Substitutions in a minibinder against an OmpR/PhoB-type domain

The target was the OmpR/PhoB-type domain-containing protein from Salipiger bermudensis.

Target sequence: MNEDLVRLRQCLGFRTRRMALVVLVLFLRRNGWVYSPDHVADRLAQVIGYDPTEEAVRGAVKAARRALVRAGWPVQIRAEYGIGYSVTWPRGWKVPEPGDSAAACAADISPPSPAPAGAKPS

Starting binder sequence: NPFLSIKERIKLLKKNMKKSEKKVAKGEITAQEANKEIFNLFLKFKSNLKKQLKDAGLSKKDIKKELKKFNRKAFKEIDKWGEKVEELEKERQ

Predicted complex (target, then binder):
Amino acid sequence: MNEDLVRLRQCLGFRTRRMALVVLVLFLRRNGWVYSPDHVADRLAQVIGYDPTEEAVRGAVKAARRALVRAGWPVQIRAEYGIGYSVTWPRGWKVPEPGDSAAACAADISPPSPAPAGAKPS
Amino acid sequence: NPFLSIKERIKLLKKNMKKSEKKVAKGEITAQEANKEIFNLFLKFKSNLKKQLKDAGLSKKDIKKELKKFNRKAFKEIDKWGEKVEELEKERQ
Repeated sequence: MNEDLVRLRQCLGFRTRRMALVVLVLFLRRNGWVYSPDHVADRLAQVIGYDPTEEAVRGAVKAARRALVRAGWPVQIRAEYGIGYSVTWPRGWKVPEPGDSAAACAADISPPSPAPAGAKPS
Repeated sequence: NPFLSIKERIKLLKKNMKKSEKKVAKGEITAQEANKEIFNLFLKFKSNLKKQLKDAGLSKKDIKKELKKFNRKAFKEIDKWGEKVEELEKERQ
């Protein structure tokens, strides 16, 4: 429940908003999966105790993208209008353990190197 | 169409989840393809539930409450099922 949030907080630091962490707990479970905005809203509601607005859902996802860029993690969240959010990362990459966060923290200062030409934008 | 309760709709969703697990285990579809199938089925069941509640005369507030209840139960099952299909795909490889 909150254990996944704590682990992500330890990796991503205090600059990452709580609602963004909730989104990432959901999105980082399965590579290549699609999640509806209702699914995101359901997860946010379980943590915050009330139903988020559509704007709050979009804001939480935007903040999640910012956290991924700041950490240098190669995770792409694509908004597919009328469908939901697709979430992908390179084969073999996994969420760092908190002990590994020193490398992720070092990446906070610099954005990750861009992928080769033809890589999906964020 | 006869009215289906939320419980009955979740049972049908789970039945289709079990079918998708077998397909993934056999290599007939990927876990991502299974996700797409179940995602679309969820949307269909939610839309149909909304229509039945409206036809039954529920207020917009009560319809929203029932759809939230359906979402909570469906996503609990989808999350458990997603873990299983990913594991089945990994074990097959």

All structures and effects described here were computed rather than measured, and real binding may differ.

The first design changed D to N at binder position 79, in helix 3, where the aspartate made a hydrogen bond to target H39 and a salt bridge with target R43. This was predicted to weaken binding greatly, and the starting sequence remained the reference for comparison. The variant could not be placed reliably on the target. Since asparagine is similar in size but neutral, the negative charge was probably what mattered.

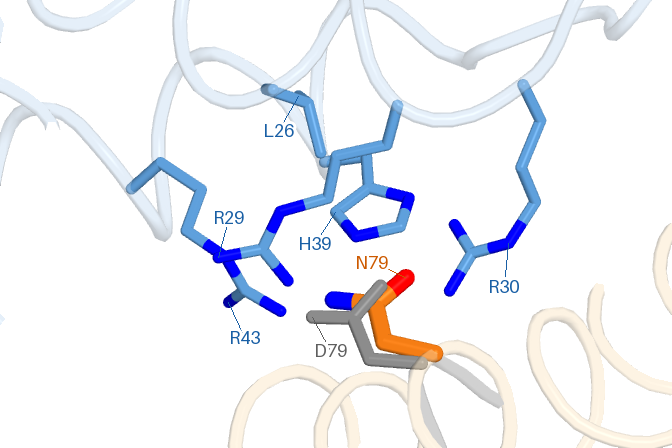
D to N at position 79, with the variant laid onto the earlier pose, showing the old side chain in gray, the new one in orange and target L26, R29, R30, H39 and R43 in blue. Throughout, dashed lines are the polar contacts of just the one model drawn; the description keeps to bonds found in a majority of the models.

Next came E to D at position 83 of helix 3, where the glutamate only grazed target R30. The substitution was predicted to strengthen binding, and this design became the reference. Binder D83 formed salt bridges with both target R29 and R30. The shorter side chain apparently held the same charge in a better place for the two arginines.

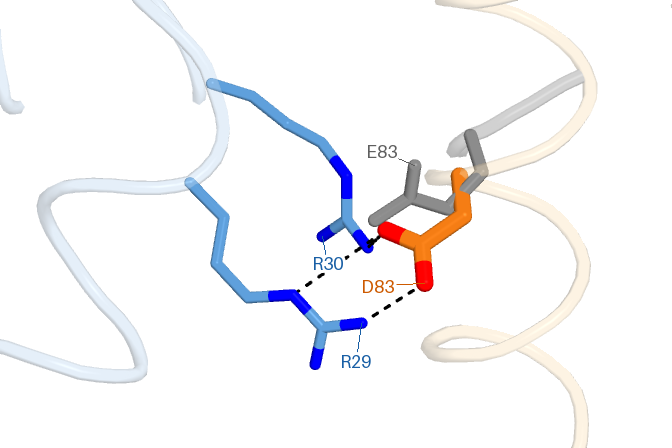
E to D at position 83, with target R29 and R30.

The third design carried F to Y at position 75, whose ring lay between helix 3 and target D38, H39 and D42. It was predicted to diminish binding sharply and was dropped. No dependable model of the complex emerged, though the added hydroxyl may have been hard to accommodate in a closely fitting site.

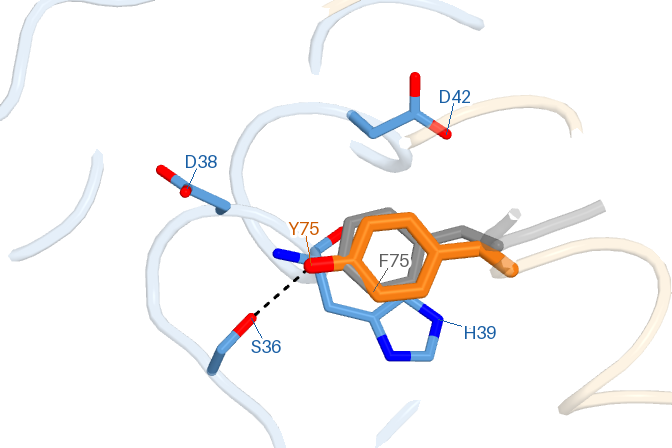
F to Y at position 75, with target S36, D38, H39 and D42.

In helix 2, K to R at position 36 replaced a lysine that had no consistent contact with the target. Arginine was predicted to boost binding and joined D83 in the reference. It rested against target V34 and made a salt bridge with target E80. Its longer reach and broad guanidinium group likely allowed contacts that lysine could not sustain.

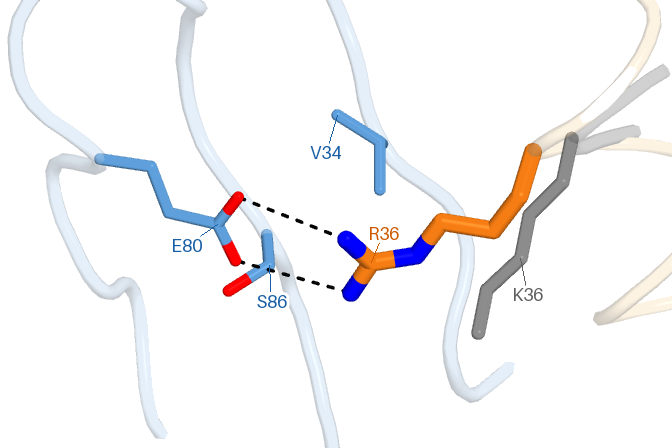
K to R at position 36, with target V34, E80 and S86.

W to Y at position 81 altered a helix 3 residue that leaned on target W33. The change was predicted to weaken binding and was not kept. The tyrosine found no lasting partner, and binder N35 lost its hydrogen bond to the backbone of target V34. That second loss may have mattered more than the missing ring contact.

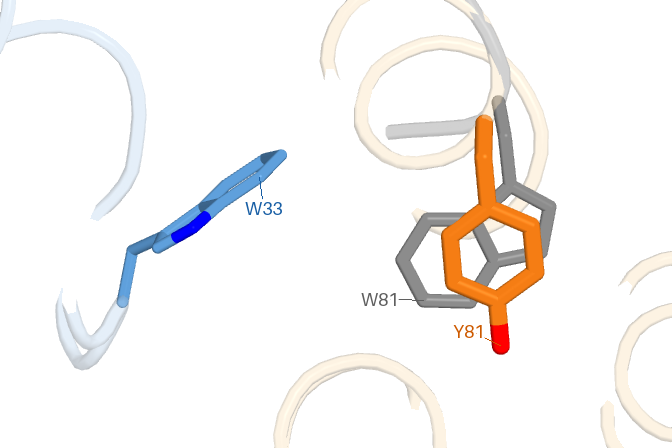
W to Y at position 81, with target W33.

The sixth design made the substitution N to Q at position 35 of helix 2, where asparagine touched target W33 and hydrogen-bonded to the backbone of target V34. Predicted binding was essentially unchanged, so the reference stood. Glutamine made both contacts too, suggesting room for a slightly longer amide.

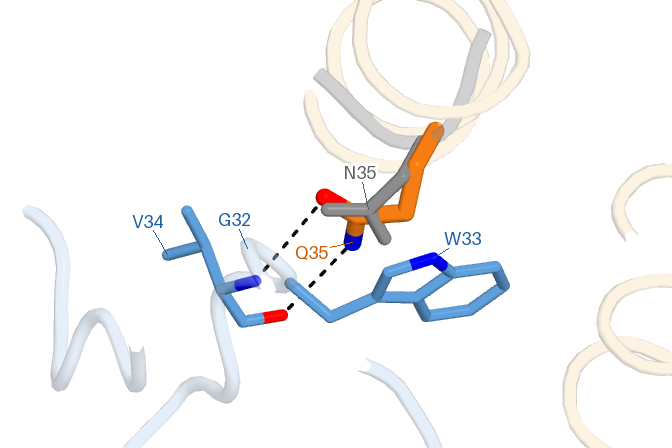
N to Q at position 35, with target G32, W33 and V34.

V to G at position 85 involved another helix 3 residue packed against target W33. This design was predicted to diminish binding markedly, and valine stayed. Glycine only brushed target R30. Binder F39 lost contact with target Y35, and binder D83 lost its salt bridge with target R30. Binder D79 traded its backbone hydrogen bond to target R30 for one to R29, adding a salt bridge there. Removing the hydrophobic side chain, perhaps while loosening the helix, seemed to shift the wider interface.

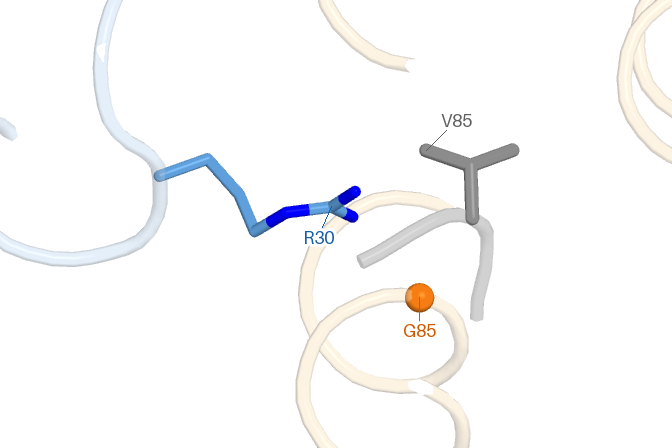
V to G at position 85, with the old binder laid onto the new pose and target R30 drawn.

Earlier in helix 3, N to H at position 71 replaced an asparagine in marginal contact with target D38. Histidine was predicted to weaken binding considerably and was set aside. It packed against target D38, and binder E86 gained contact with target W33. These added contacts did not explain the result.

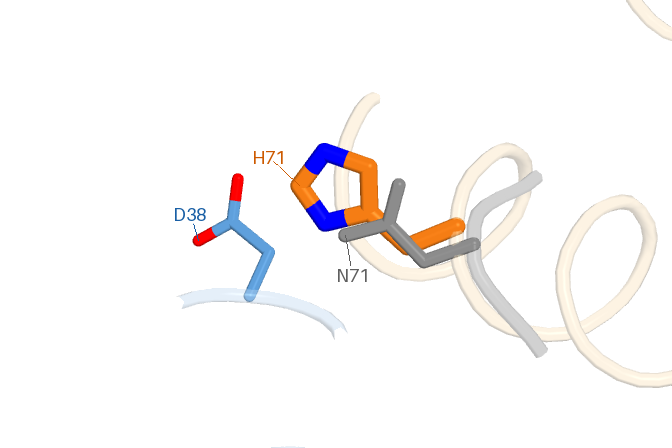
N to H at position 71, with target D38.

The ninth design had G to Y at position 82 of helix 3, where the glycine backbone hydrogen-bonded to target R30. It was predicted to diminish binding severely, leaving the reference as it was. The binder had no convincing placement. A large ring probably could not fit where the helix ran so close to the target.

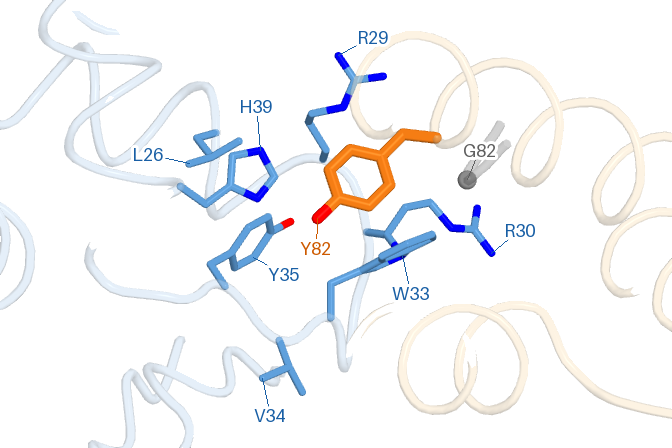
G to Y at position 82, with target L26, R29, R30, W33, V34, Y35 and H39.

K to R at position 46 exchanged the helix 2 lysine that formed a salt bridge with target D38. Binding was predicted to stay about level, and lysine was retained. Arginine made the same bridge, while binder E86 picked up contact with target W33. Either positive side chain appeared to serve.

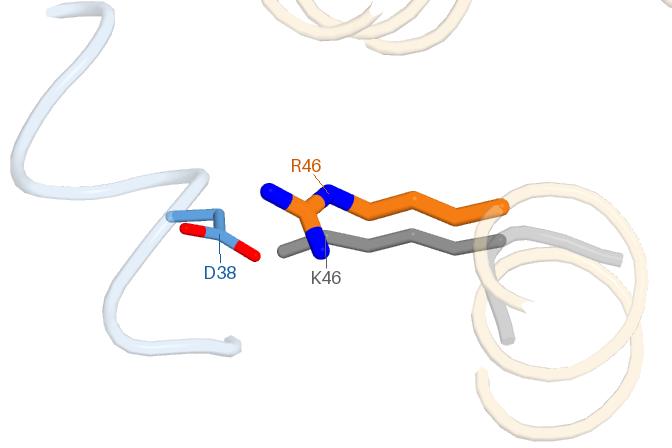
K to R at position 46, with target D38.

With W to K at position 81, the tryptophan resting on target W33 was replaced again. Predicted binding hardly moved, and the reference was kept. Lysine had no persistent target contact. Binder R72 gained contact with target Q46, and binder D79 swapped its backbone hydrogen bond to target R30 for a salt bridge. The tryptophan thus seemed dispensable. Unlike tyrosine, lysine preserved the hydrogen bond from binder N35, which may account for the difference.

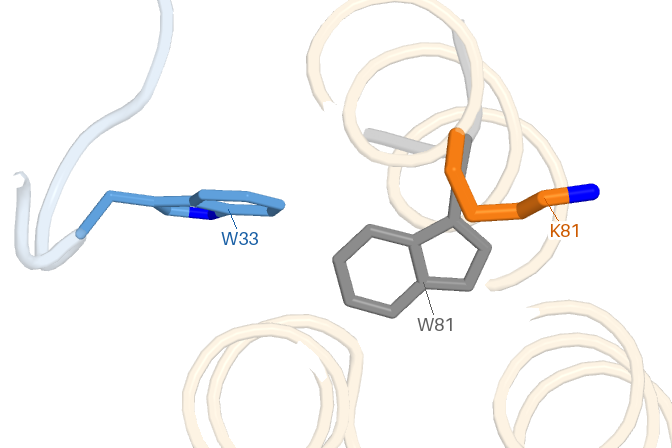
W to K at position 81, with target W33.

The twelfth design introduced R to S at position 36, where arginine engaged target V34 and E80. Serine was predicted to weaken binding substantially, so arginine stayed. The short, neutral side chain kept neither contact, supporting the idea that this position needed both reach and positive charge.

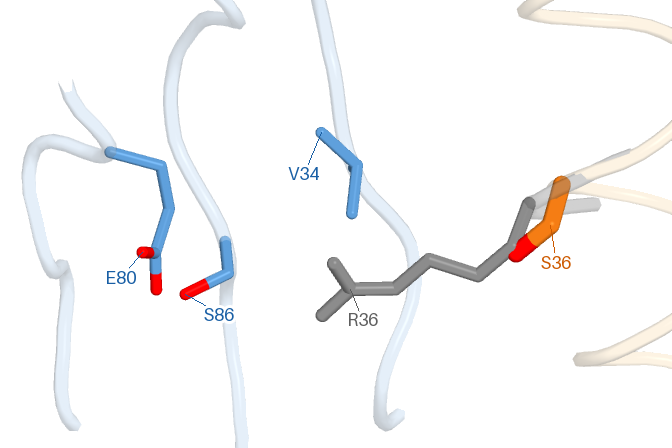
R to S at position 36, with target V34, E80 and S86.

Also in helix 2, F to W at position 42 changed a ring that just reached target S36. This was predicted to strengthen binding greatly, and the design became the reference, carrying D83 and R36 with it. Tryptophan packed against target S36 and D38, and binder N71 gained a hydrogen bond to target D38. The larger ring likely filled space that phenylalanine had left open.

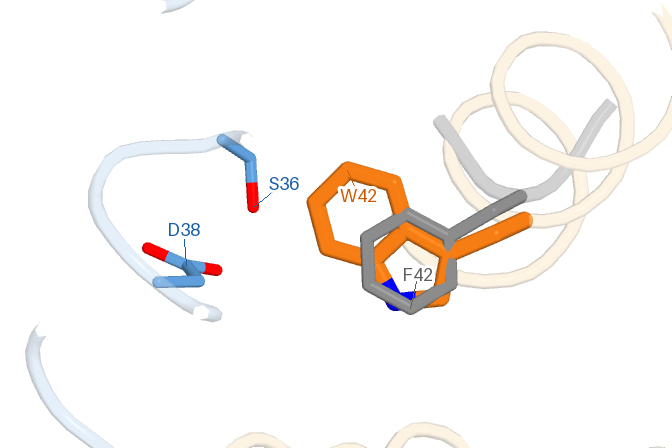
F to W at position 42, with target S36 and D38.

K to A at position 76 shortened a helix 3 side chain with no regular target partner. It made little difference to predicted binding and was not adopted. Alanine likewise stayed clear of the target, although binder R72 gained packing against target D42. The position appeared to lie outside the interface.

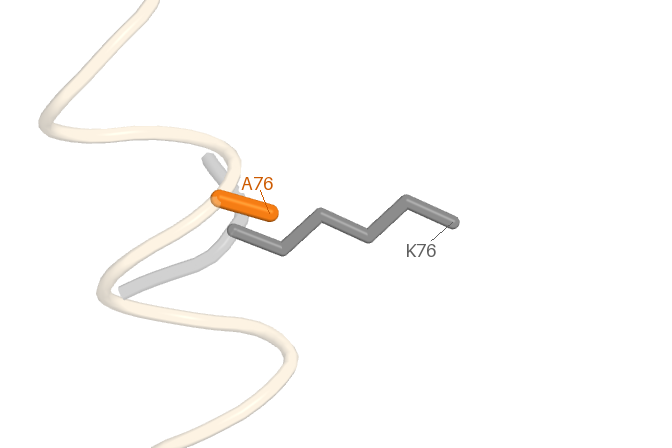
K to A at position 76, with no target residue near enough to draw.

Another design changed K to A at position 68 of helix 3, where lysine lay against target D51 and formed a salt bridge with it. Binding was predicted to remain much the same, and the reference held. Alanine only skimmed D51. The bridge to this loop residue probably contributed little, as is common for ion pairs exposed to water.

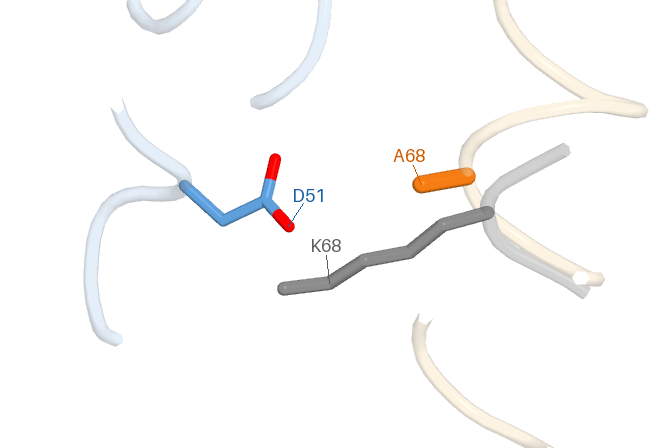
K to A at position 68, with target D51.

F to Y at position 75 was then tried in the current reference, where phenylalanine still sat against target D38, H39 and D42. Again it was predicted to diminish binding steeply and was discarded. This time tyrosine was modelled with the same packing, plus hydrogen bonds to target S36 and the backbone of target H39. However, binder W42 and K68 lost their packing against target D38 and D51, respectively, and binder D79 lost its hydrogen bond to target H39. Accommodating the hydroxyl seemingly cost more than its new bonds returned.

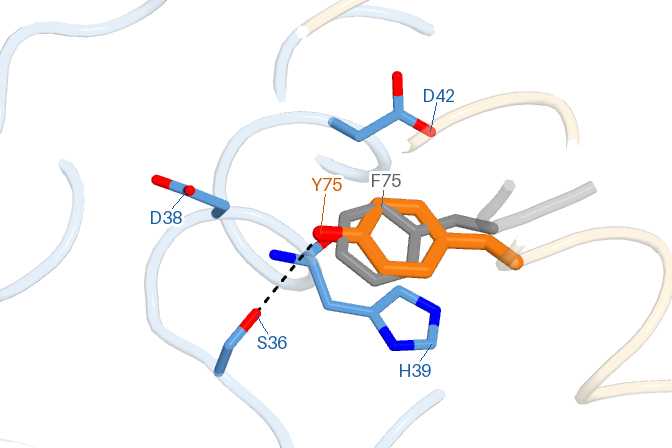
F to Y at position 75 in the W42 background, with target S36, D38, H39 and D42.

The best design overall combined E to D at position 83, K to R at position 36 and F to W at position 42. Together these were predicted to boost binding far beyond that of the starting sequence.

Final binder sequence: NPFLSIKERIKLLKKNMKKSEKKVAKGEITAQEANREIFNLWLKFKSNLKKQLKDAGLSKKDIKKELKKFNRKAFKEIDKWGDKVEELEKERQ

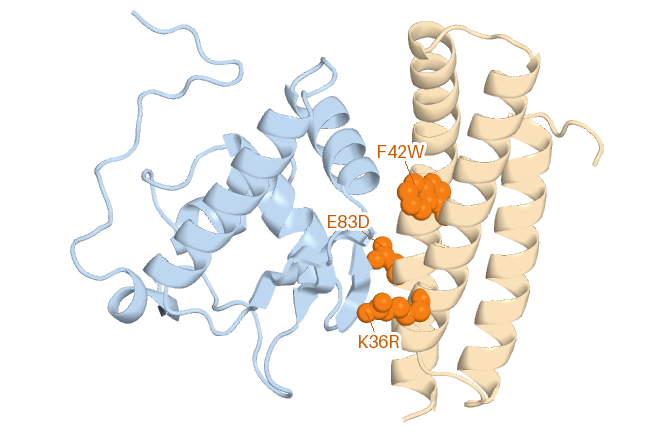
The whole final complex, with the target in pale blue, the binder in pale orange and the side chains that differ from the start as orange spheres.

The predictions favored a binder that met this target with two helices, matching both its charges and its shape. On helix 2, they preferred arginine at position 36 to reach target V34 and E80, and a large aromatic ring at 42 against target S36 and D38. Either amide at 35 bonded to the backbone of target V34, and either lysine or arginine at 46 paired with target D38. Binder F39 covered target V34, Y35, S36 and I83 but was never varied. On helix 3, they favored aspartates at 79 and 83 facing target R43, R29 and R30, phenylalanine at 75, asparagine at 71, glycine at 82 and a hydrophobic valine at 85 against target W33.

The substitutions to avoid, by the same predictions, were those that removed the charge at 79, shortened 36 to serine, added a hydroxyl at 75 or bulk at 82, or put histidine at 71, tyrosine at 81 or glycine at 85. Alanine at 68 or 76 and lysine at 81 were tolerated. Extra contacts alone did not ensure stronger predicted binding, particularly when they came at the expense of existing ones.